# Nanobody edits against a Sutterella HigA antidote protein

A helical phenylalanine, touched by two of the starting nanobody's loops, stands out at this site on the target, a HigA family addiction module antidote protein from Sutterella. The structures and binding effects below, however plausible, are computed rather than measured.

Target: MAQQNKGKGRSRRSGSGSTKGQNTLQHPGAVLAQILEDTPTALAAKWFSLSEAELLAVLEGRAPMTAAMAQQAGAVFGTGSAPWLEMQSAWDAAHAETNAPQH

Starting nanobody: EVQLVESGGGLVQPGGSLTLSCAASGSTVSFYEMAWYRQAPGKKRELVAGIAYGGLRFYMDSVKGRFTISRDNAKNSVYLQMNSLRAEDTAVYYCTAKRVGASNLATSHYWGQGTLVTVSS

Computed backbone of the complex, before any changes:
Amino acid sequence: MAQQNKGKGRSRRSGSGSTKGQNTLQHPGAVLAQILEDTPTALAAKWFSLSEAELLAVLEGRAPMTAAMAQQAGAVFGTGSAPWLEMQSAWDAAHAETNAPQH
Amino acid sequence: EVQLVESGGGLVQPGGSLTLSCAASGSTVSFYEMAWYRQAPGKKRELVAGIAYGGLRFYMDSVKGRFTISRDNAKNSVYLQMNSLRAEDTAVYYCTAKRVGASNLATSHYWGQGTLVTVSS
């Protein structure tokens, strides 16, 4: 993304010192993988009504965390679904390079 | 922001039983992964038993069939029932709680101060 050049591209866009967090966005699956590191994959897959292969794809960032999965994560961990959905949306925006509206 | 206080440790003979309790305050334990760890002198701390997110109980192999973990949400407490105790179960036992934060999904991990269990004739 940076359409910008490399010179100062490490931390861009922000005009102040609080931009660091935006440069380290994580796929929600990576966060979920950290939370589940001691949980058998087969058990966790059942919580989400997924096959193990489907769960693994999300944990490795190869597939999105769906709204249904975010609802279940919110229920299992007591967080609600919103932070999971927001993280997936931020990931999608950063990695799909969402263009400005054409209008 | 949970505080954990263990109790119930003491001296017991081999073959005996003991119940450890972990009282939590500051937050309810119903959405935490709760666990007991132990550390014997000169050894690494090791996981003994836990209640995973979602409620599944798990145990290290050497305690399966002898130890039972349970949770009482009304008392905001977790218990470890230890039966058929052996000398190698002698250790300081620690209660732990792990939770996912609702605002940032960060994991917080809390420990009690420990309670000593001594299994000796």
């Amino acid at each position: 993304m940076a359409q910008q050049n490399k010179g100062k591209g490490r931390s861009r866009r922000s005009g102040s010192g609080s931009t660091k967090g935006q440069n380290t966005l994580q796929h929600p699956g990576a966060v979920l993988a950290q939370i589940l590191e001691d949980t058998p994959t087969a058990l966790a897959a059942k919580w989400f009504s997924l096959s193990e292969a489907e769960l693994l794809a999300v944990l490795e960032g190869r597939a999105p965390m769906t709204a249904a999965m975010a609802q279940q994560a919110g229920a299992v961990f007591g967080t609600g679904s919103a932070p999971w959905l927001e993280m997936q949306s931020a990931w999608d925006a950063a990695h799909a390079e969402t263009n400005a509206p054409q209008h | 922001e949970v505080q954990l206080v263990e109790s119930g440790g003491g001296l017991v003979q081999p073959g005996g039983s003991l119940t450890l309790s972990c009282a939590a305050s500051g937050s309810t334990v119903s959405f935490y992964e709760m666990a007991w760890y132990r550390q014997a002198p000169g050894k690494k701390r090791e996981l003994v038993a836990g209640i995973a997110y979602g409620g599944l109980r798990f145990y290290m192999d050497s305690v399966k069939g002898r130890f039972t973990i349970s949770r009482d949400n009304a008392k905001n407490s977790v218990y470890l029932q230890m039966n058929s105790l052996r000398a190698e179960d002698t250790a300081v036992y620690y209660c732990t709680a792990k939770r996912v934060g609702a605002s940032n999904l960060a994991t917080s991990h809390y420990w009690g101060q420990g309670t000593l269990v001594t299994v000796s004739s």

Numbering is sequential along each chain, with no antibody scheme. Every edit is on the binder, and each design is compared with the reference, the best so far, initially the starting nanobody.

## Design 1: Leu105→His

Leu105 in CDR3 nestles among target Val31, Thr79, Pro83, Trp84 and Met87. The histidine mutant is predicted to be affinity-reducing. It cannot be placed reliably, probably because a polar ring suits this greasy patch poorly.

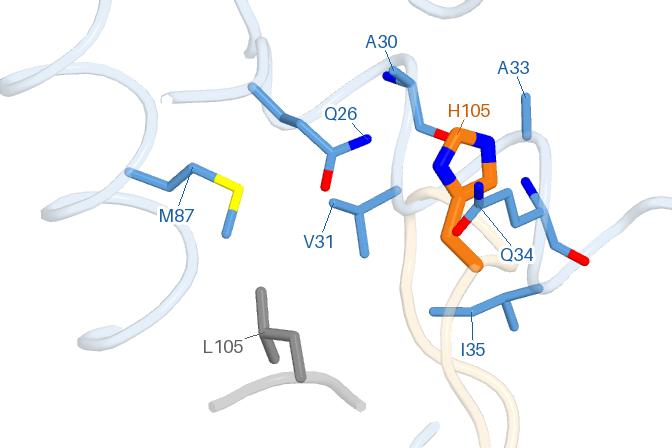
Leu105→His overlaid on the reference pose, old side chain gray and new orange, with target residues including Val31 and Met87 in blue. Here and below, any dashes link polar atoms that lie close in one sampled model; the text goes by what most predictions agree on, which may be fewer bonds.

## Design 2: Leu56→Tyr and Val100→Tyr

Leu56 in CDR2 touches target Leu43, while Val100 in CDR3 meets target Ile35, Phe77 and Thr79. Bearing both tyrosines, the binder is predicted to bind less strongly. Its pose is uncertain; either ring may be too bulky.

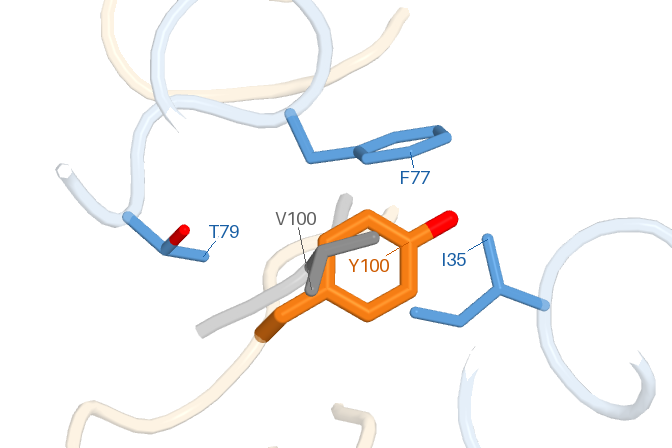
Val100→Tyr with target Ile35, Phe77 and Thr79.

## Design 3: Gly54→Phe and Ala102→Tyr

Gly54 in CDR2 grazes target Val76, and Ala102 in CDR3 rests against target Thr79. The computed verdict is reduced binding. No dependable pose emerges, so crowding at either position is only a guess.

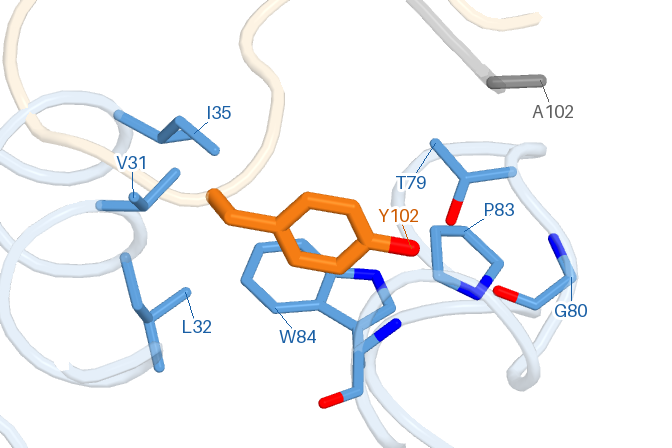
Ala102→Tyr overlaid on the reference pose, near target Thr79, Pro83 and Trp84.

## Design 4: Lys98→Trp

Lys98 in CDR3 has no consistent target partner. If it became tryptophan, binding would be expected to suffer. The model offers no trustworthy contacts to explain why.

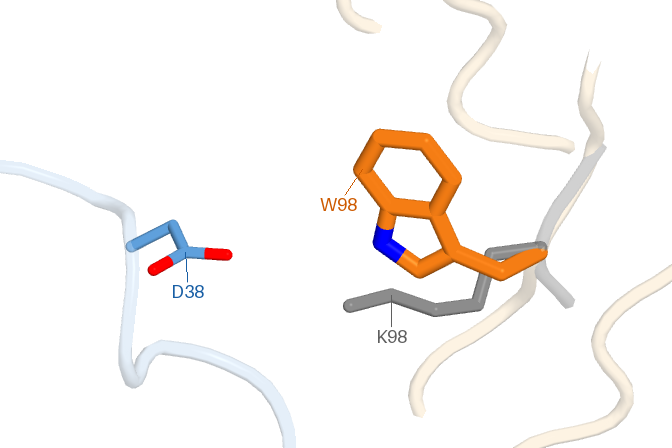
Lys98→Trp overlaid on the reference pose, near target Asp38.

## Design 5: Leu105→Val

This edit shortens the leucine lying in the target patch around Val31 and Trp84. The prediction classes it as affinity-reducing. The pose is unresolved, but since valine is also hydrophobic, reach probably matters.

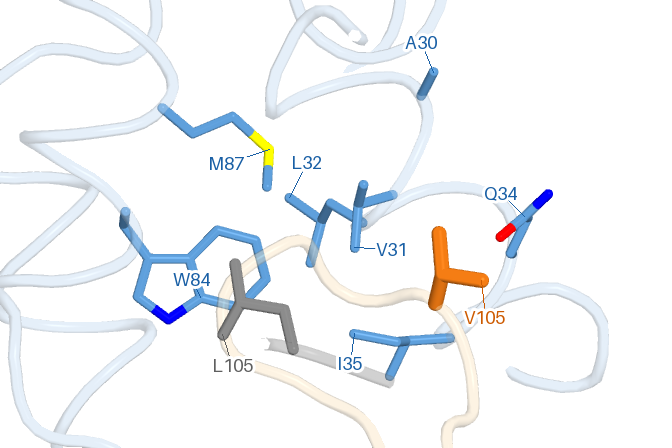
Leu105→Val overlaid on the reference pose, near target Val31, Trp84 and Met87.

## Design 6: His109→Arg

His109 in CDR3 makes no lasting target contact. With arginine, the binder is predicted to bind far more strongly, and this becomes the reference.

Arg109 forms a salt bridge with target Glu37, and the pose shifts. Binder Tyr53 gains a backbone-to-backbone hydrogen bond with target Val76, while binder Leu56 and Met60 meet target Trp47 and Pro40, respectively. The long cationic side chain plausibly anchors the binder to this acidic loop, helping the remaining interface settle.

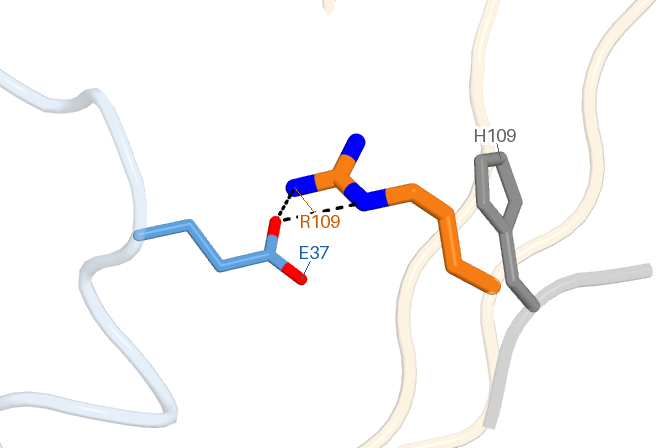
His109→Arg with target Glu37.

## Design 7: Arg109→Asp

Arg109 now pairs with target Glu37. The modelled verdict on aspartate is greatly reduced binding. No reliable pose remains, consistent with replacing attraction by repulsion between acids.

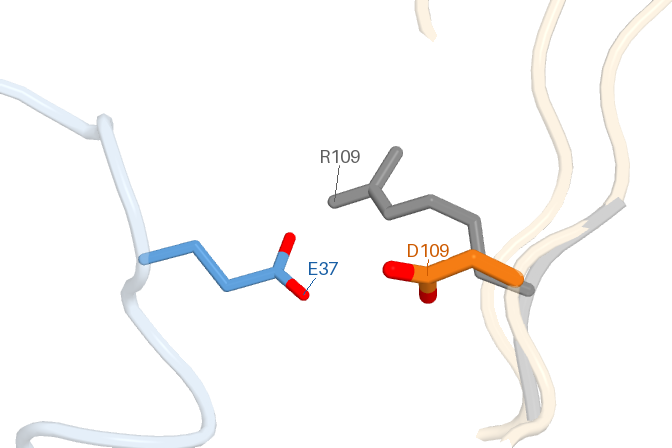
Arg109→Asp overlaid on the reference pose, beside target Glu37.

## Design 8: Arg109→Asn

Here a neutral amide replaces the arginine bridging to target Glu37. If this edit were made, predicted binding would be severely compromised. The pose shifts, Asn109 only brushes target Gly15 and Ser16, and binder Leu56 leaves target Trp47. Polarity without charge and length appears insufficient.

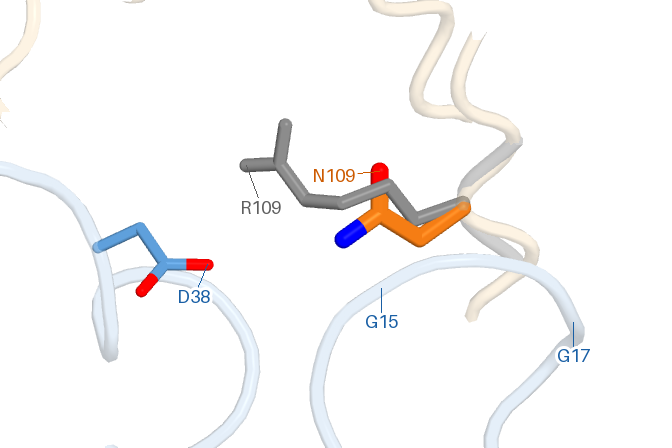
Arg109→Asn with the reference overlaid on the new pose, near target Gly15, Gly17 and Asp38.

## Design 9: Phe58→Tyr

Phe58 in CDR2 lies against target Leu43 and Trp47. The tyrosine mutant is predicted to be roughly affinity-neutral, so phenylalanine stays. The ring keeps both partners despite a shifted pose, suggesting that the hydroxyl is tolerated but adds little.

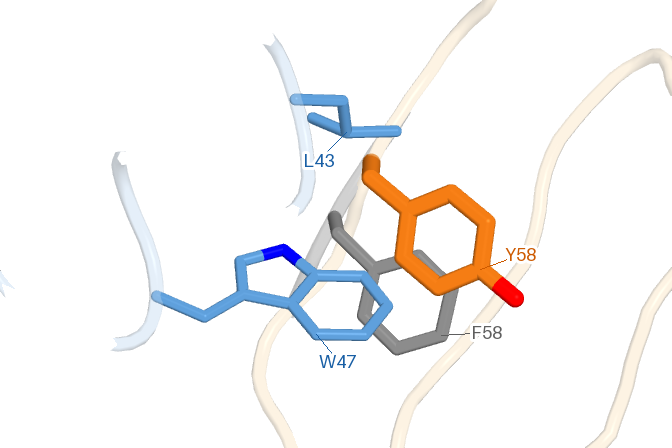
Phe58→Tyr with target Leu43 and Trp47.

## Design 10: Ala52→Phe and Leu105→Phe

Ala52 in CDR2 touches target Val76; Leu105 contacts target Val31, Thr79, Pro83 and Trp84. Bearing both phenylalanines, the binder is expected to bind less strongly.

Phe52 adds target Trp47 and Phe105 adds target Ile35 and Met87, but binder Leu56 loses Trp47. The extra bulk may disturb existing packing, though neither edit can be blamed alone.

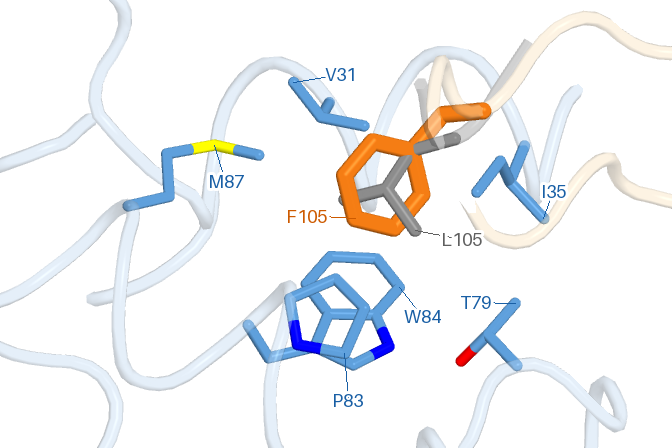
Leu105→Phe with target Val31, Ile35, Trp84 and Met87.

## Design 11: Glu33→Met and Gly101→Asp

Glu33 in CDR1 skims target Phe77, and Gly101 in CDR3 skims target Thr79. The predicted verdict is improved binding, and both edits join the reference.

Met33 settles against target Trp47 and Phe77, while Asp101 remains marginal. Binder Lys98 gains a salt bridge to target Glu37, and binder Arg109 one to target Asp38. Flexible, nonpolar methionine probably suits these aromatic rings better than a carboxylate, although its contribution is not isolated.

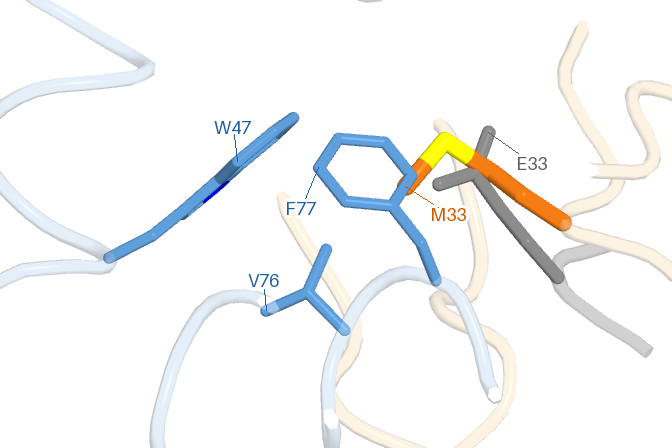
Glu33→Met with target Trp47, Val76 and Phe77.

## Design 12: Ala102→His and Leu105→Val

Ala102 touches target Thr79, beside the hydrophobic patch that binder Leu105 covers. If both were replaced, binding would be expected to fall sharply. His102 adds target Pro83, but Val105 retains only target Val31. Lost packing fits the earlier valine result, though histidine may also contribute.

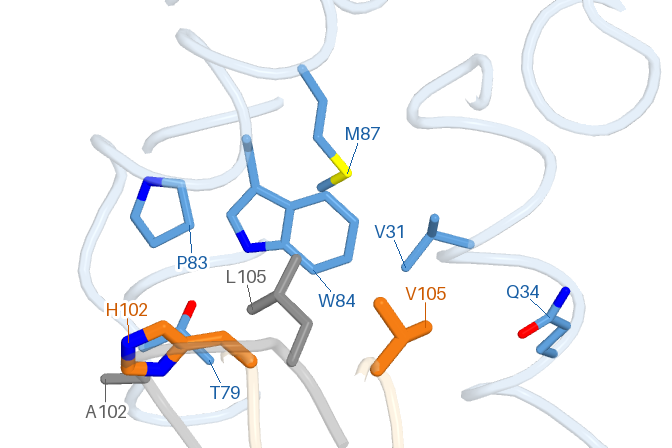
Ala102→His and Leu105→Val with target Val31, Thr79, Pro83 and Trp84.

## Design 13: Tyr59→Trp

Tyr59 in CDR2 hardly reaches target Leu43. The mutant's computed class is about affinity-neutral, and the reference stands. Trp59 is equally peripheral, which may explain the tolerance. Binder Lys64 no longer sits near like-charged target Lys46, without evident benefit.

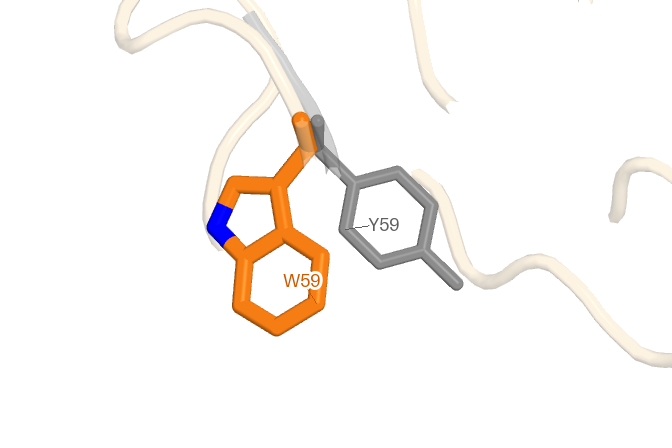
Tyr59→Trp, with no target residue close enough to draw.

## Design 14: Tyr53→Arg and Arg109→His

Tyr53 in CDR2 bonds to the target's Val76 backbone and lies against its Phe77 and Gly78; Arg109 bridges to target Glu37 and Asp38. Carrying both edits, the binder is predicted to bind far less strongly.

Arg53 keeps tyrosine's contacts, but His109 offers only a hydrogen bond to Glu37. In the shifted pose, binder Thr107 meets target Ile35, binder Lys98 loses its salt bridge, and binder Gly54 loses its backbone bond to target Ala75. Lost charge pairing is the likely cause, though Arg53 may share the blame.

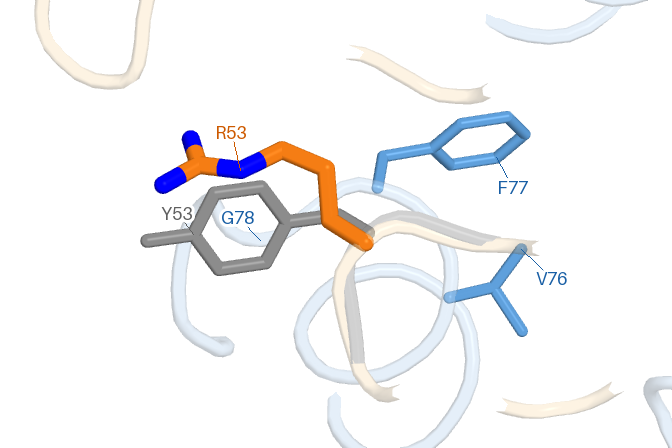
Tyr53→Arg with the reference overlaid on the new pose, near target Val76, Phe77 and Gly78.

## Design 15: Phe58→Trp

This edit enlarges the ring facing target Leu43 and Trp47. The computed verdict is much weaker binding. Trp58 keeps both partners, so the contacts do not explain the drop; the indole may fit awkwardly.

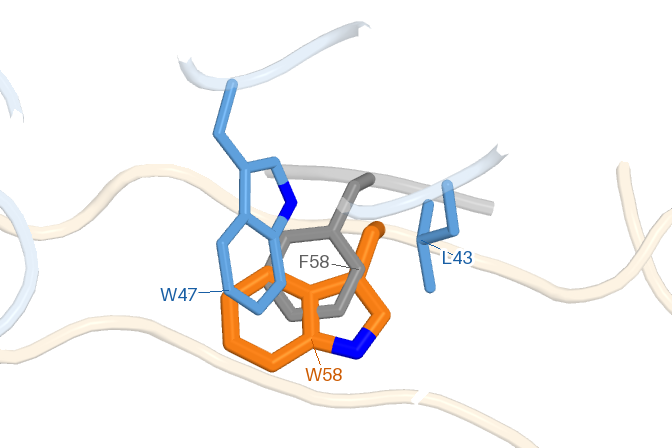
Phe58→Trp with target Leu43 and Trp47.

## Design 16: Phe58→Arg

Now a charged chain replaces the ring against target Leu43 and Trp47. If this edit were made, modelled binding would suffer badly. Arg58 abandons both for target Pro40. Binder Ala52 gains target Trp47, but binder Met60 loses Pro40 and binder Lys98 loses its salt bridge. This helical surface apparently prefers a compact aromatic partner.

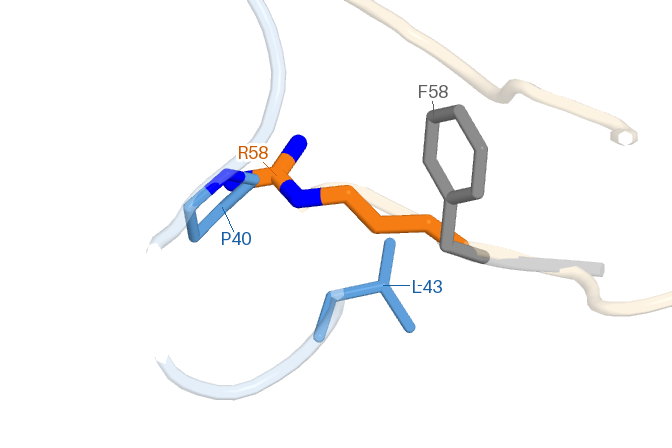
Phe58→Arg with the reference overlaid on the new pose, near target Pro40 and Leu43.

## Design 17: Gly54→Asn

Gly54 makes a backbone-to-backbone hydrogen bond with target Ala75. The asparagine mutant is predicted to be affinity-enhancing and becomes the reference. Asn54 keeps that bond and also rests against Ala75, suggesting that a modest side chain fills unused space.

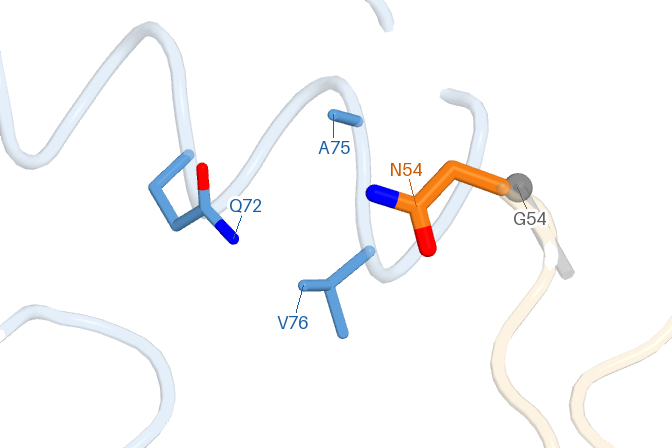
Gly54→Asn with target Gln72, Ala75 and Val76.

## Design 18: Lys98→Val

Lys98 bonds to the backbone of target Ile35 and pairs with target Glu37. Bearing valine, the binder is predicted to bind less strongly, so lysine stays.

Val98 merely grazes Ile35. Binder Arg109 trades its Glu37 bridge for the Ile35 backbone, binder Tyr37 loses its hydrogen bond to target Asp38, and binder Leu47 replaces Met60 against target Pro40. Lysine seems to support a wider polar network.

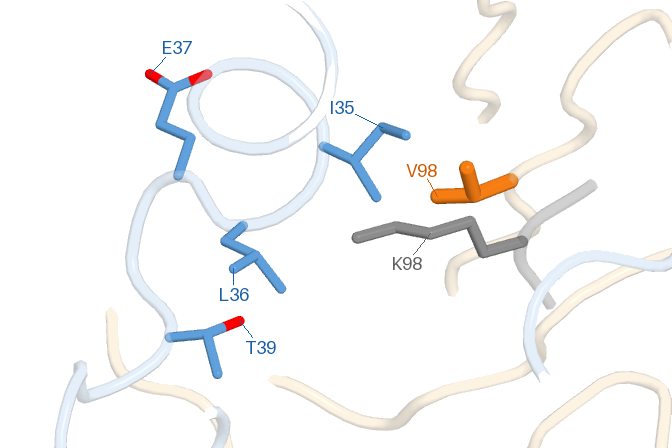
Lys98→Val with target Ile35, Leu36, Glu37 and Thr39.

## What this target wants

Design 17 is best overall, combining Glu33→Met, Gly54→Asn, Gly101→Asp and His109→Arg. Its interface is confidently modelled, and it is predicted to bind far better than the start.

Final nanobody: EVQLVESGGGLVQPGGSLTLSCAASGSTVSFYMMAWYRQAPGKKRELVAGIAYNGLRFYMDSVKGRFTISRDNAKNSVYLQMNSLRAEDTAVYYCTAKRVDASNLATSRYWGQGTLVTVSS

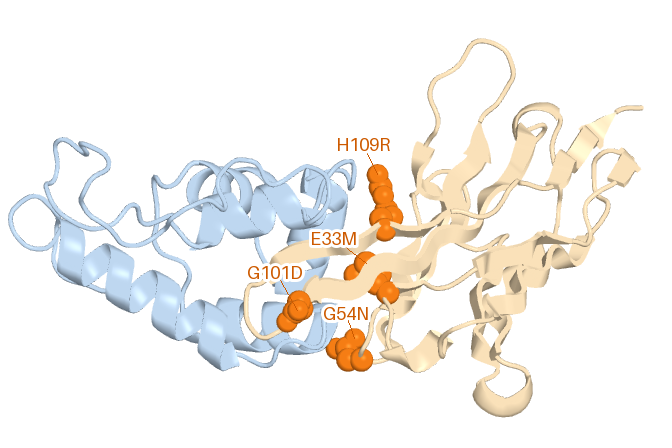
The final complex, target pale blue and binder pale orange, with side chains that differ from the start as orange spheres.

The predictions favor long, positive side chains at binder positions 98 and 109, facing target Glu37 and Asp38. They also favor well-sized hydrophobic groups: binder Leu105 against the target's Val31 and Trp84 patch, Val100 and Met33 around target Phe77, and phenylalanine or tyrosine at 58 against target Leu43 and Trp47. Binder Tyr53 and Asn54 secure the backbone of target Val76 and Ala75.

They disfavor removing the positive charge at 98 or 109, histidine or valine at 105, and tryptophan or arginine at 58. Paired aromatic enlargements also fare poorly in the models, a reminder that extra contact need not mean a better fit.